# A minibinder against the molybdopterin synthase catalytic subunit

Target, from Alphaproteobacteria: MKVFFQKKKIIFHTELKKFSSKNKFSGSISSFLGKVRPHRNRKEIQFLEIEFYKKMAYYQAERNLKKILSKIQIDDFLIIHRYGKLYPSENIILVLVASEHRKDGLTFTKKSVEWFKKEITFWKKETFHSHSSWVQPEYE

Starting binder, 68 residues: MSKKKLSFKEWEKKAEEIKKKLEEKGIDDPDIKHKVFKIFSLEVVAAGNLSAKERKALYDKMFKLLFE

Predicted starting complex, target first:
């Protein structure tokens, strides 16, 4: 059971194959793949920058995941979250959960994703196409 | 109107003041401490005047104050 923070891309099919092979006796694999959205409030996102403080991120991830594990029985999990510069459609977070029954796996997946979005210390900076769009029409 | 881009030393002092306020109020809840860290660190990043090395030093200090 591991949490990883990485700059490199997440290759979902590779991670899923490895994780499923590692958990061949589990009754289900639950997954969540978060992607960088292309727009926010009707504005196109050019790219997303994510910064984090490793010590706090790992401390809170371990504390919160242990709390979830005390209430929900699963066989294994893998969480990979990216940081650095990301572009629209790129994978940003992958959650994989192996469990005997789908309810526990789906519940763990939901709770862990919600916690990562709400509580973990990430600073996300979205860069948009600027107000220079008025300058762009003048070129037309 | 007014600024304010704090120096590294002024951020250190602010971190110590935040810890002191939490102690005065008897706040020891890890979830509140996490929120405090998040707000502090966001303000440091948003100020934009410190290097990555300086920001990391401030995060290290704040983490130690809150959780050690």
């Amino acid at each position: 059971m591991k949490v990883f923070f990485q700059k490199k891309k997440i290759i979902f099919h590779t991670e899923l194959k490895k994780f499923s092979s590692k958990n061949k006796f589990s009754g289900s694999i639950s997954s969540f793949l978060g992607k960088v959205r292309p727009h926010r409030n009707r504005k196109e996102i050019q790219f997303l920058e994510i910064e984090f403080y490793k010590k706090m991120a790992y401390y809170q991830a371990e504390r919160n995941l242990k709390k979830i594990l005390s209430k929900i029985q699963i066989d294994d999990f893998l969480i990979i979250h990216r940081y650095g510069k990301l572009y629209p459609s790129e994978n940003i977070i992958l959650v994989l959960v192996a469990s005997e029954h789908r309810k526990d796996g789906l519940t763990f997946t939901k709770k862990s994703v919600e916690w990562f979005k709400k509580e973990i210390t990430f600073w996300k900076k979205e860069t948009f196409h600027s107000h220079s769009s008025w300058v762009q029409p003048e070129y037309e | 109107m007014s600024k304010k881009k704090l120096s590294f030393k002024e951020w250190e002092k602010k971190a110590e003041e935040i810890k002191k306020k939490l102690e005065e109020k008897g706040i020891d809840d890890p979830d509140i401490k996490h929120k405090v860290f998040k707000i502090f660190s966001l303000e440091v990043v948003a100020a934009g005047n410190l290097s990555a090395k300086e920001r990391k030093a401030l995060y290290d200090k704040m983490f130690k104050l809150l959780f050690e």

The site combines a helical stretch of the target, carrying K55, M56, Y59, Q60 and R63, with strand residues E51 and W123 and loop residues such as Y53. Helix 2 of the binder reaches from target R63 to W123, while helix 3 covers target Y53 and M56 and forms a salt bridge with E51. All structures and binding outcomes here come from computation, not experiment. The starting binder serves as the first lead.

## The margins of the site

Under K38R, the predicted affinity of the binder hardly moves. On helix 2, K38 hydrogen-bonds to the backbone of target K118. Arginine keeps that bond and also engages target E119 and Y139, but the wider network brings no evident benefit, and the change is not kept.

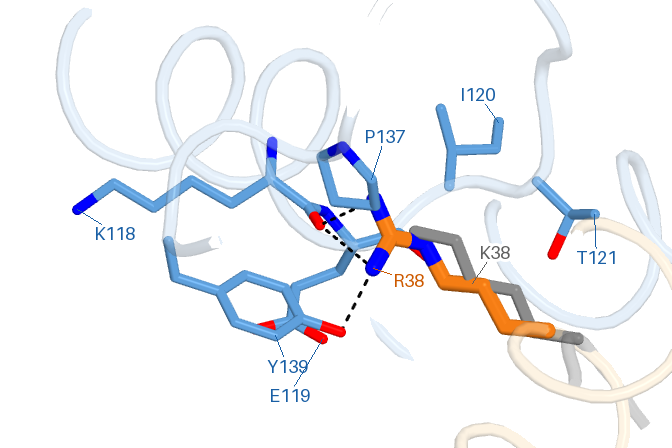
K38R beside target K118, E119 and Y139, with the old side chain gray, the new one orange and target residues blue. Each close-up shows one of several predicted models, with close polar atoms joined by dashes; only those that persist from model to model count as bonds in the text.

Modelled binding strength for the design with D31E and F67M seems level with the current lead. On helix 2, E31 retains the salt bridge to target R63 and adds one to K67, perhaps offset by its nearness to the target's acidic E119. On helix 3, methionine covers target M56 and Y59 as phenylalanine does. Neither change is retained.

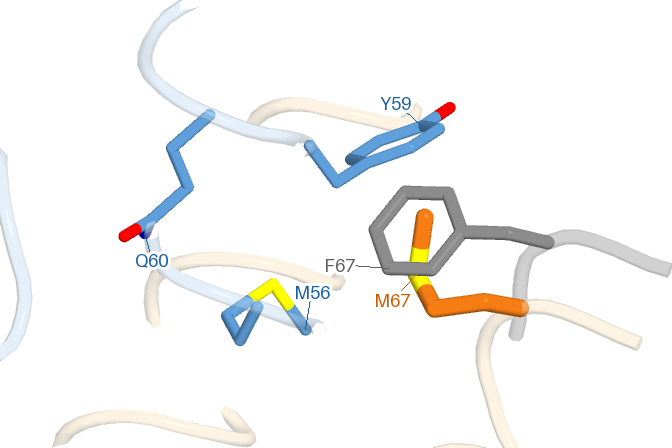
F67M beside target M56, Y59 and Q60.

E68R leaves predicted target engagement comparable to the current lead. The binder's terminal glutamate only grazes target K55, and arginine puts a positive charge near that lysine. A mobile chain end may accommodate the repulsion easily. E68 stays.

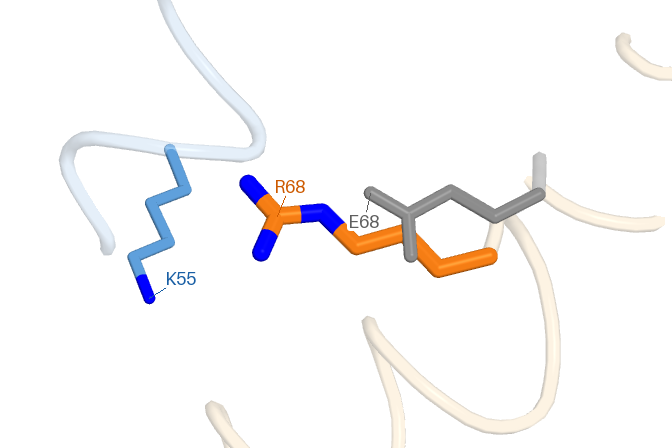
E68R beside target K55.

## Around target Y53 and W123

With F37I and Y59H together, computed affinity falls sharply. In the current lead, F37 on helix 2 rests against target Y53 and M56, and Y59 on helix 3 against target Y53 and W123. The design has no reliable bound structure. Shrinking both aromatic residues may hollow out the interface, though their separate effects are unknown.

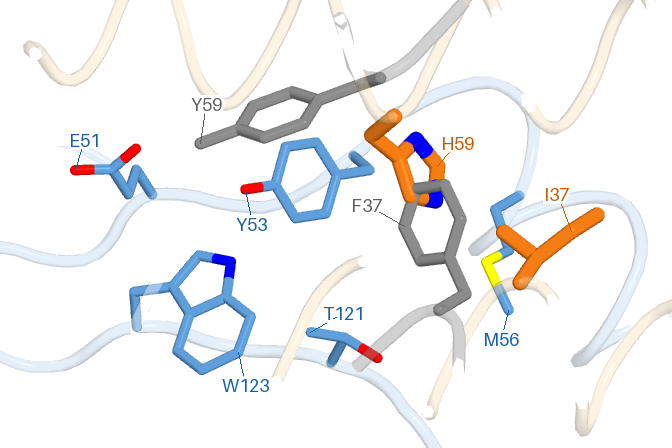
F37I and Y59H among target E51, Y53, M56 and W123.

The D60E design is expected to bind about as strongly as the current lead. This helix 3 position still touches target Y53 but loses its hydrogen bond there. Binder S41 also loses its bond to target W123, while binder Y59 gains one to target E51. The exchanges may roughly cancel, and the lead is unchanged.

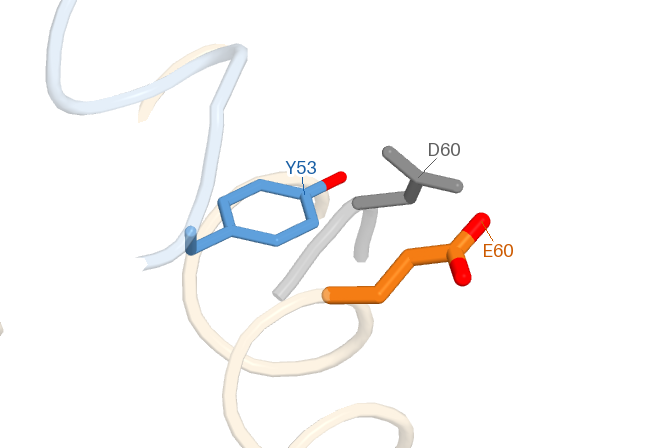
D60E beside target Y53.

Combining S41F with R55Y greatly reduces predicted engagement. In the lead, the small S41 of helix 2 lies against target W123 and hydrogen-bonds to it, and R55 of helix 3 pairs with target E51. The altered binder cannot be placed with confidence, so crowding and the loss of the charge pair are only possible explanations.

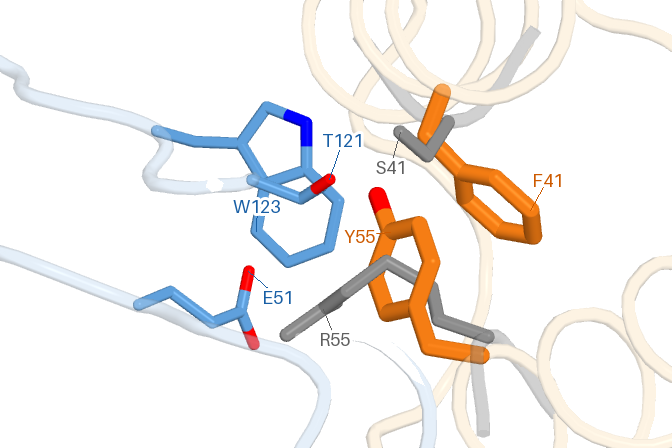
S41F and R55Y laid onto the earlier design's pose, with target E51, T121 and W123.

Under V45E, modelled affinity holds steady. Glutamate on helix 2 preserves valine's contact with target W123, despite approaching the like charge of target E51. Its methylene groups may supply enough nonpolar surface for the ring. The lead keeps valine.

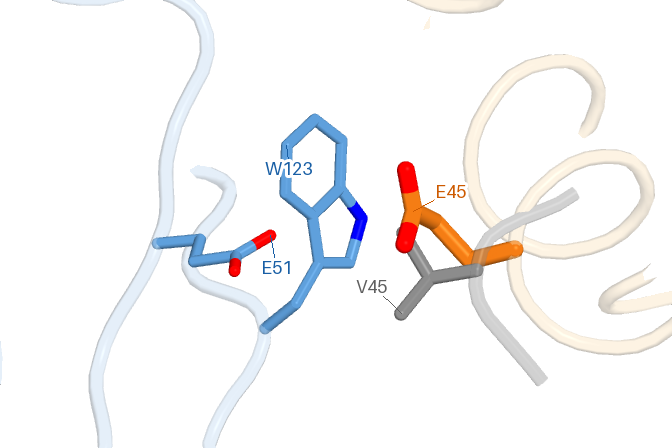
V45E beside target E51 and W123.

Predicted binding for R55Y alone is far weaker than for the current lead. Tyrosine cannot reproduce arginine's salt bridge to target E51, and no dependable pose emerges. This points to a need for the charge pair, although the ring may also fit poorly. R55Y is enough to account for the loss seen alongside S41F, whose own effect remains unknown.

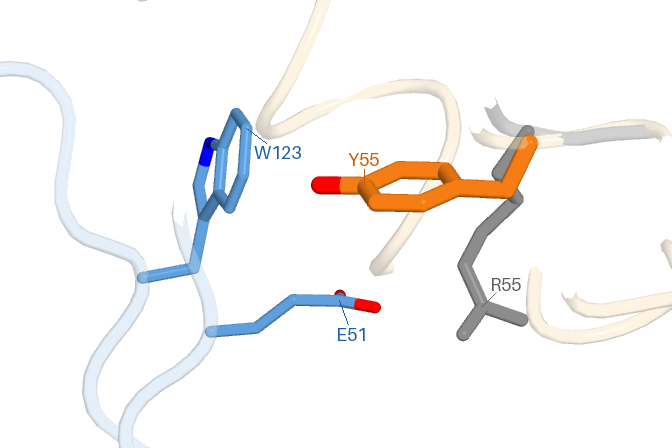
R55Y laid onto the earlier design's pose, with target E51 and W123.

P30Y with F37Q, both on helix 2, reduces computed engagement. Proline only brushes target R63, whereas tyrosine lies against it and forms a hydrogen bond. Glutamine at 37 keeps target M56 but loses Y53, and binder S41 loses its bond to target W123. Trading an aromatic ring for a polar amide is a plausible cost, but neither change is tested alone.

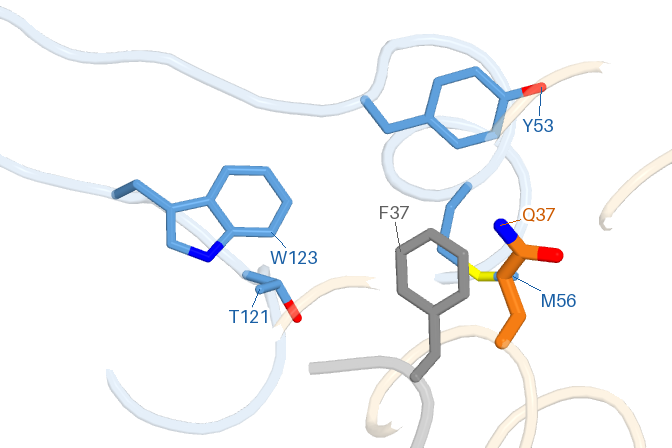
F37Q among target Y53, M56, T121 and W123.

Under K38D, predicted affinity stays about where it is. The bond to the backbone of target K118 gives way to a hydrogen bond and packing with target T121. Since lysine, arginine and aspartate fare alike, charge seems to matter little at binder position 38. Lysine remains.

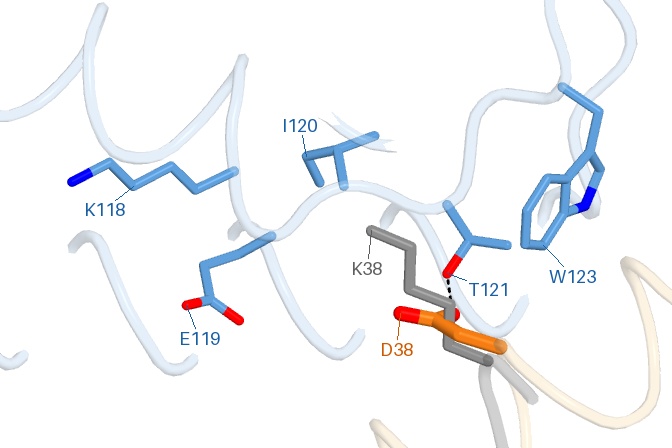
K38D beside target K118, E119 and T121.

The design with L42F and D60K is predicted to bind more strongly and becomes the current lead. On helix 2, leucine contacts target W123, and the larger phenylalanine extends to Q136 and P137 in a target loop. Binder K60 stays against target Y53 without aspartate's hydrogen bond. Neighbouring contacts shift too, with binder K38 reaching target W123 and the backbone of target E138. Both changes carry forward, and the gain cannot be assigned to either one.

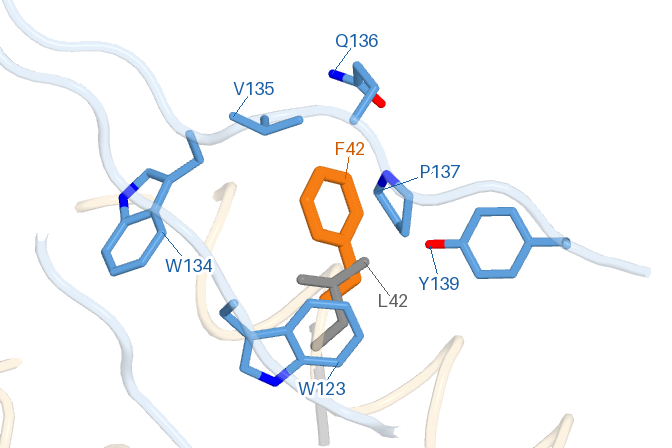
L42F among target W123, Q136, P137 and Y139.

Adding F37W and F63Y lowers modelled engagement relative to this lead. Binder position 37 still meets target Y53, M56 and T121, and position 63 on helix 3 still meets target Y53, K55 and M56. Elsewhere, binder P30, D31 and K38 lose interactions with target R63, K67 and K118, respectively. The larger side chains may nudge helix 2 out of place.

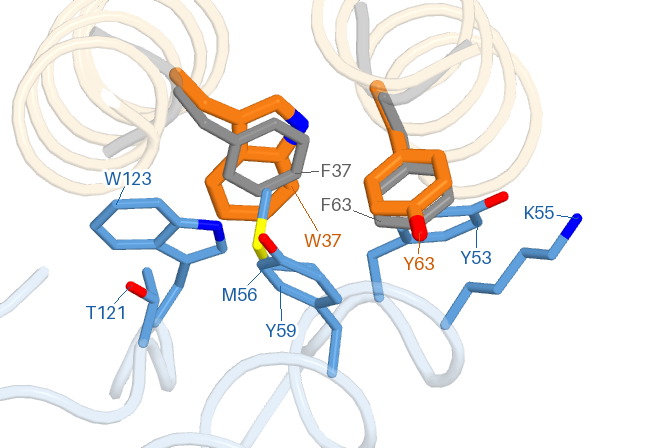
F37W and F63Y among target Y53, K55, M56 and T121.

With K60Y and F63Y, expected affinity drops steeply. Both helix 3 positions contact target Y53 in the current lead, and the design yields no trustworthy pose to show what goes on there. F63Y appears in both this design and the previous one, which casts suspicion on its added hydroxyl without isolating it.

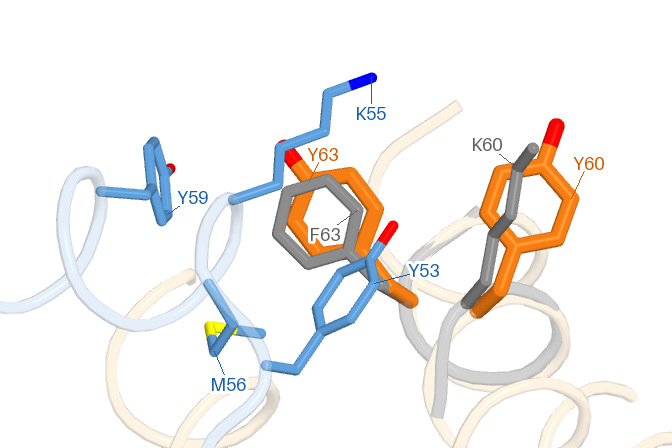
K60Y and F63Y beside target Y53, K55, M56 and Y59.

## The helical face at target M56, Y59 and Q60

Computed binding strength for the H34I design is far higher than for the current lead, which it replaces. Isoleucine on helix 2 contacts the same target residues as histidine: M56, Y59 and Q60. A compact, nonpolar side chain probably suits the methionine and the aromatic ring better than a polar imidazole, which is costly to bury. Binder K38 also exchanges its backbone bond at target E138 for one at E119.

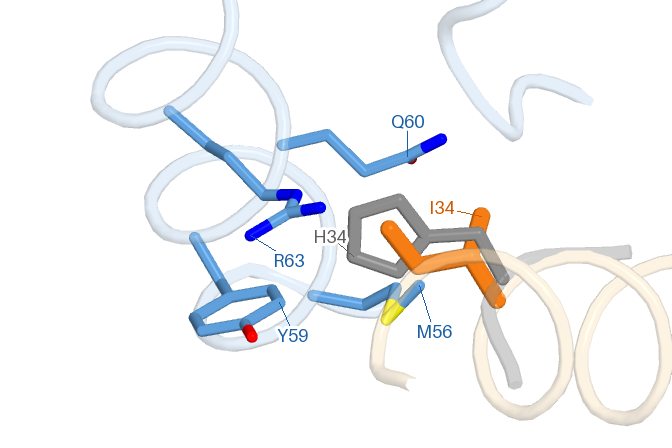
H34I against target M56, Y59, Q60 and R63.

I34Y sharply reduces predicted engagement. Tyrosine keeps isoleucine's partners and also reaches target R63, while binder K38 returns to its earlier contacts. Touching more of the target is therefore no guide to the outcome. Histidine and tyrosine both bring flat rings with polar groups, suggesting that this patch prefers an aliphatic shape. I34 stays.

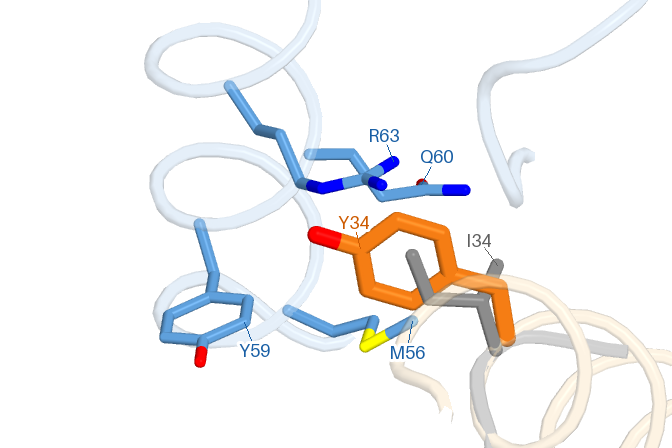
I34Y against target M56, Y59, Q60 and R63.

## Target W123 and the neighbouring loop

Under the reversion F42L, modelled affinity is essentially unchanged. Leucine keeps target W123 and Q136 and touches Y139 in place of P137. The ring thus looks dispensable once I34 is present. That hints at a role for D60K in the earlier paired gain, though the background has since changed. The lead retains F42.

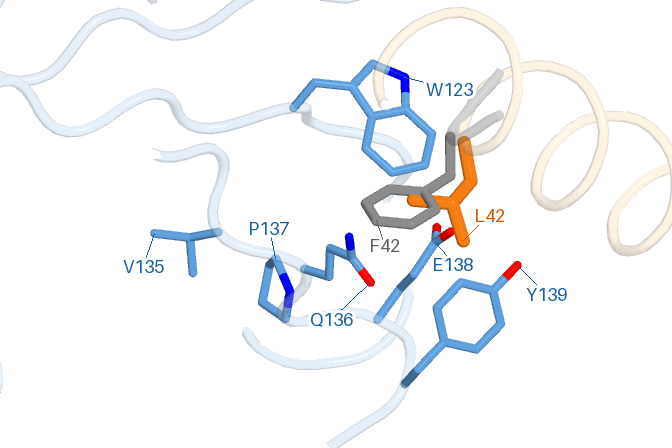
F42L among target W123, Q136, P137 and Y139.

Predicted binding for the F42Y design also seems level with the current lead. Tyrosine covers target W123, Q136 and P137 just as phenylalanine does, with no apparent gain or penalty from its hydroxyl. It is not adopted.

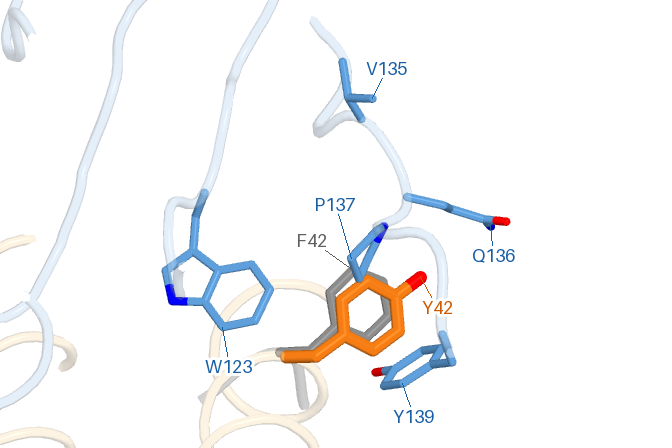
F42Y among target W123, Q136, P137 and Y139.

Together, I39D and V45I cut computed engagement severely. On helix 2 of the lead, I39 lies against target Y139, and V45 against target W123 and W134. The design's bound arrangement is uncertain. Replacing a hydrophobic contact with a charge is the more drastic change, and position 45 has already tolerated glutamate, so I39D is the likelier cause, though V45I is not excluded.

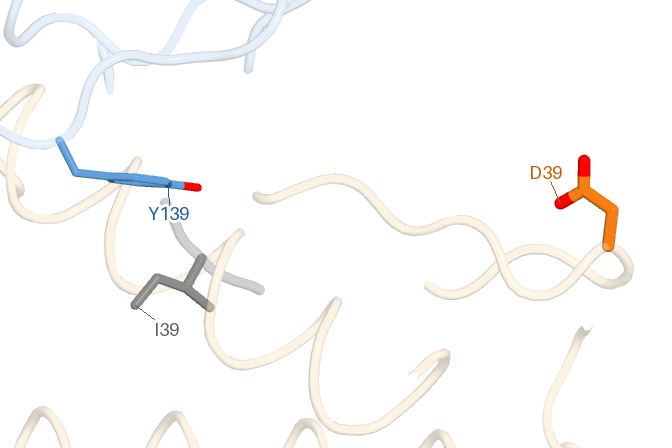
I39D laid onto the earlier design's pose, beside target Y139.

With S41R and E68D, predicted affinity moves far downward. Serine sits against target W123, while arginine also contacts target F52 and T121 and bonds to the backbone of E51 and T121. Binder Y59, however, loses its hydrogen bond and packing with target E51. At the terminus, the shorter aspartate gives up the salt bridge that E68 makes with target K55 in the current lead. Given the earlier tolerance of E68R, crowding by R41 seems the more probable cause, but the changes are not separated.

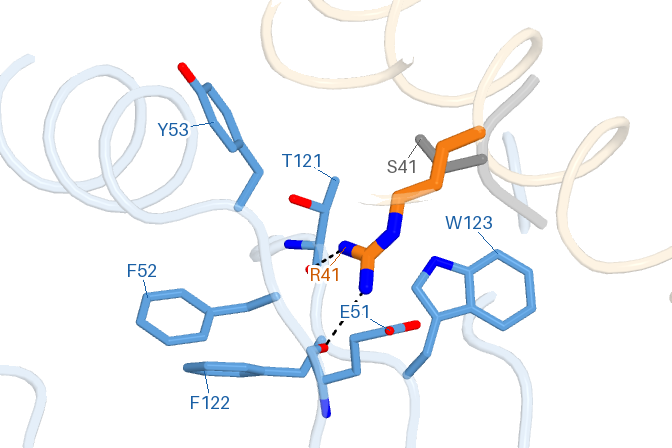
S41R among target E51, F52, T121 and W123.

## The whole interface

The best design overall carries H34I, L42F and D60K. It is predicted to bind far better than the starting binder, with a confidently modelled interface.

Its sequence: MSKKKLSFKEWEKKAEEIKKKLEEKGIDDPDIKIKVFKIFSFEVVAAGNLSAKERKALYKKMFKLLFE

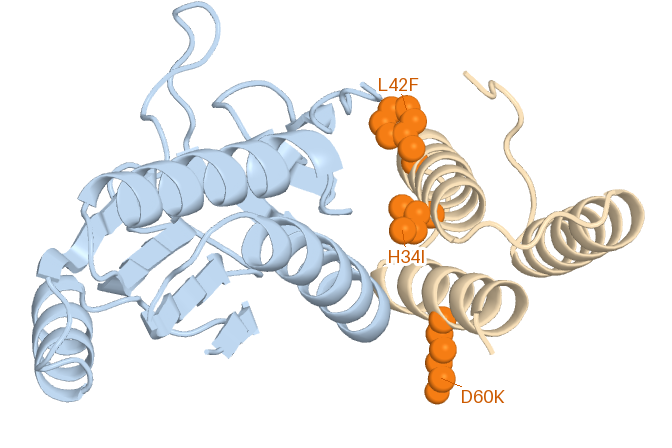
The final complex, with the target pale blue, the binder pale orange and the side chains of H34I, L42F and D60K as orange spheres.

The predictions favor a binder that covers target Y53, M56 and W123 with closely fitting, largely nonpolar side chains. The clearest single-position preferences are isoleucine at binder 34, against target M56, Y59 and Q60, and arginine at binder 55, paired with target E51. Paired changes also support keeping the binder's aromatic F37, Y59 and F63, its hydrophobic I39 and its small S41.

Binder position 42 accepts leucine, phenylalanine or tyrosine, and lysine serves at 60 without a hydrogen bond to target Y53. Binder positions 38, 45 and 68 tolerate changes of charge, and 31 and 67 accept conservative replacements. The predictions argue against polar rings at binder 34 and tyrosine at 55 and, less certainly, against bulk at 41, an acid at 39, or altering the size or polarity of the aromatic residues around target Y53.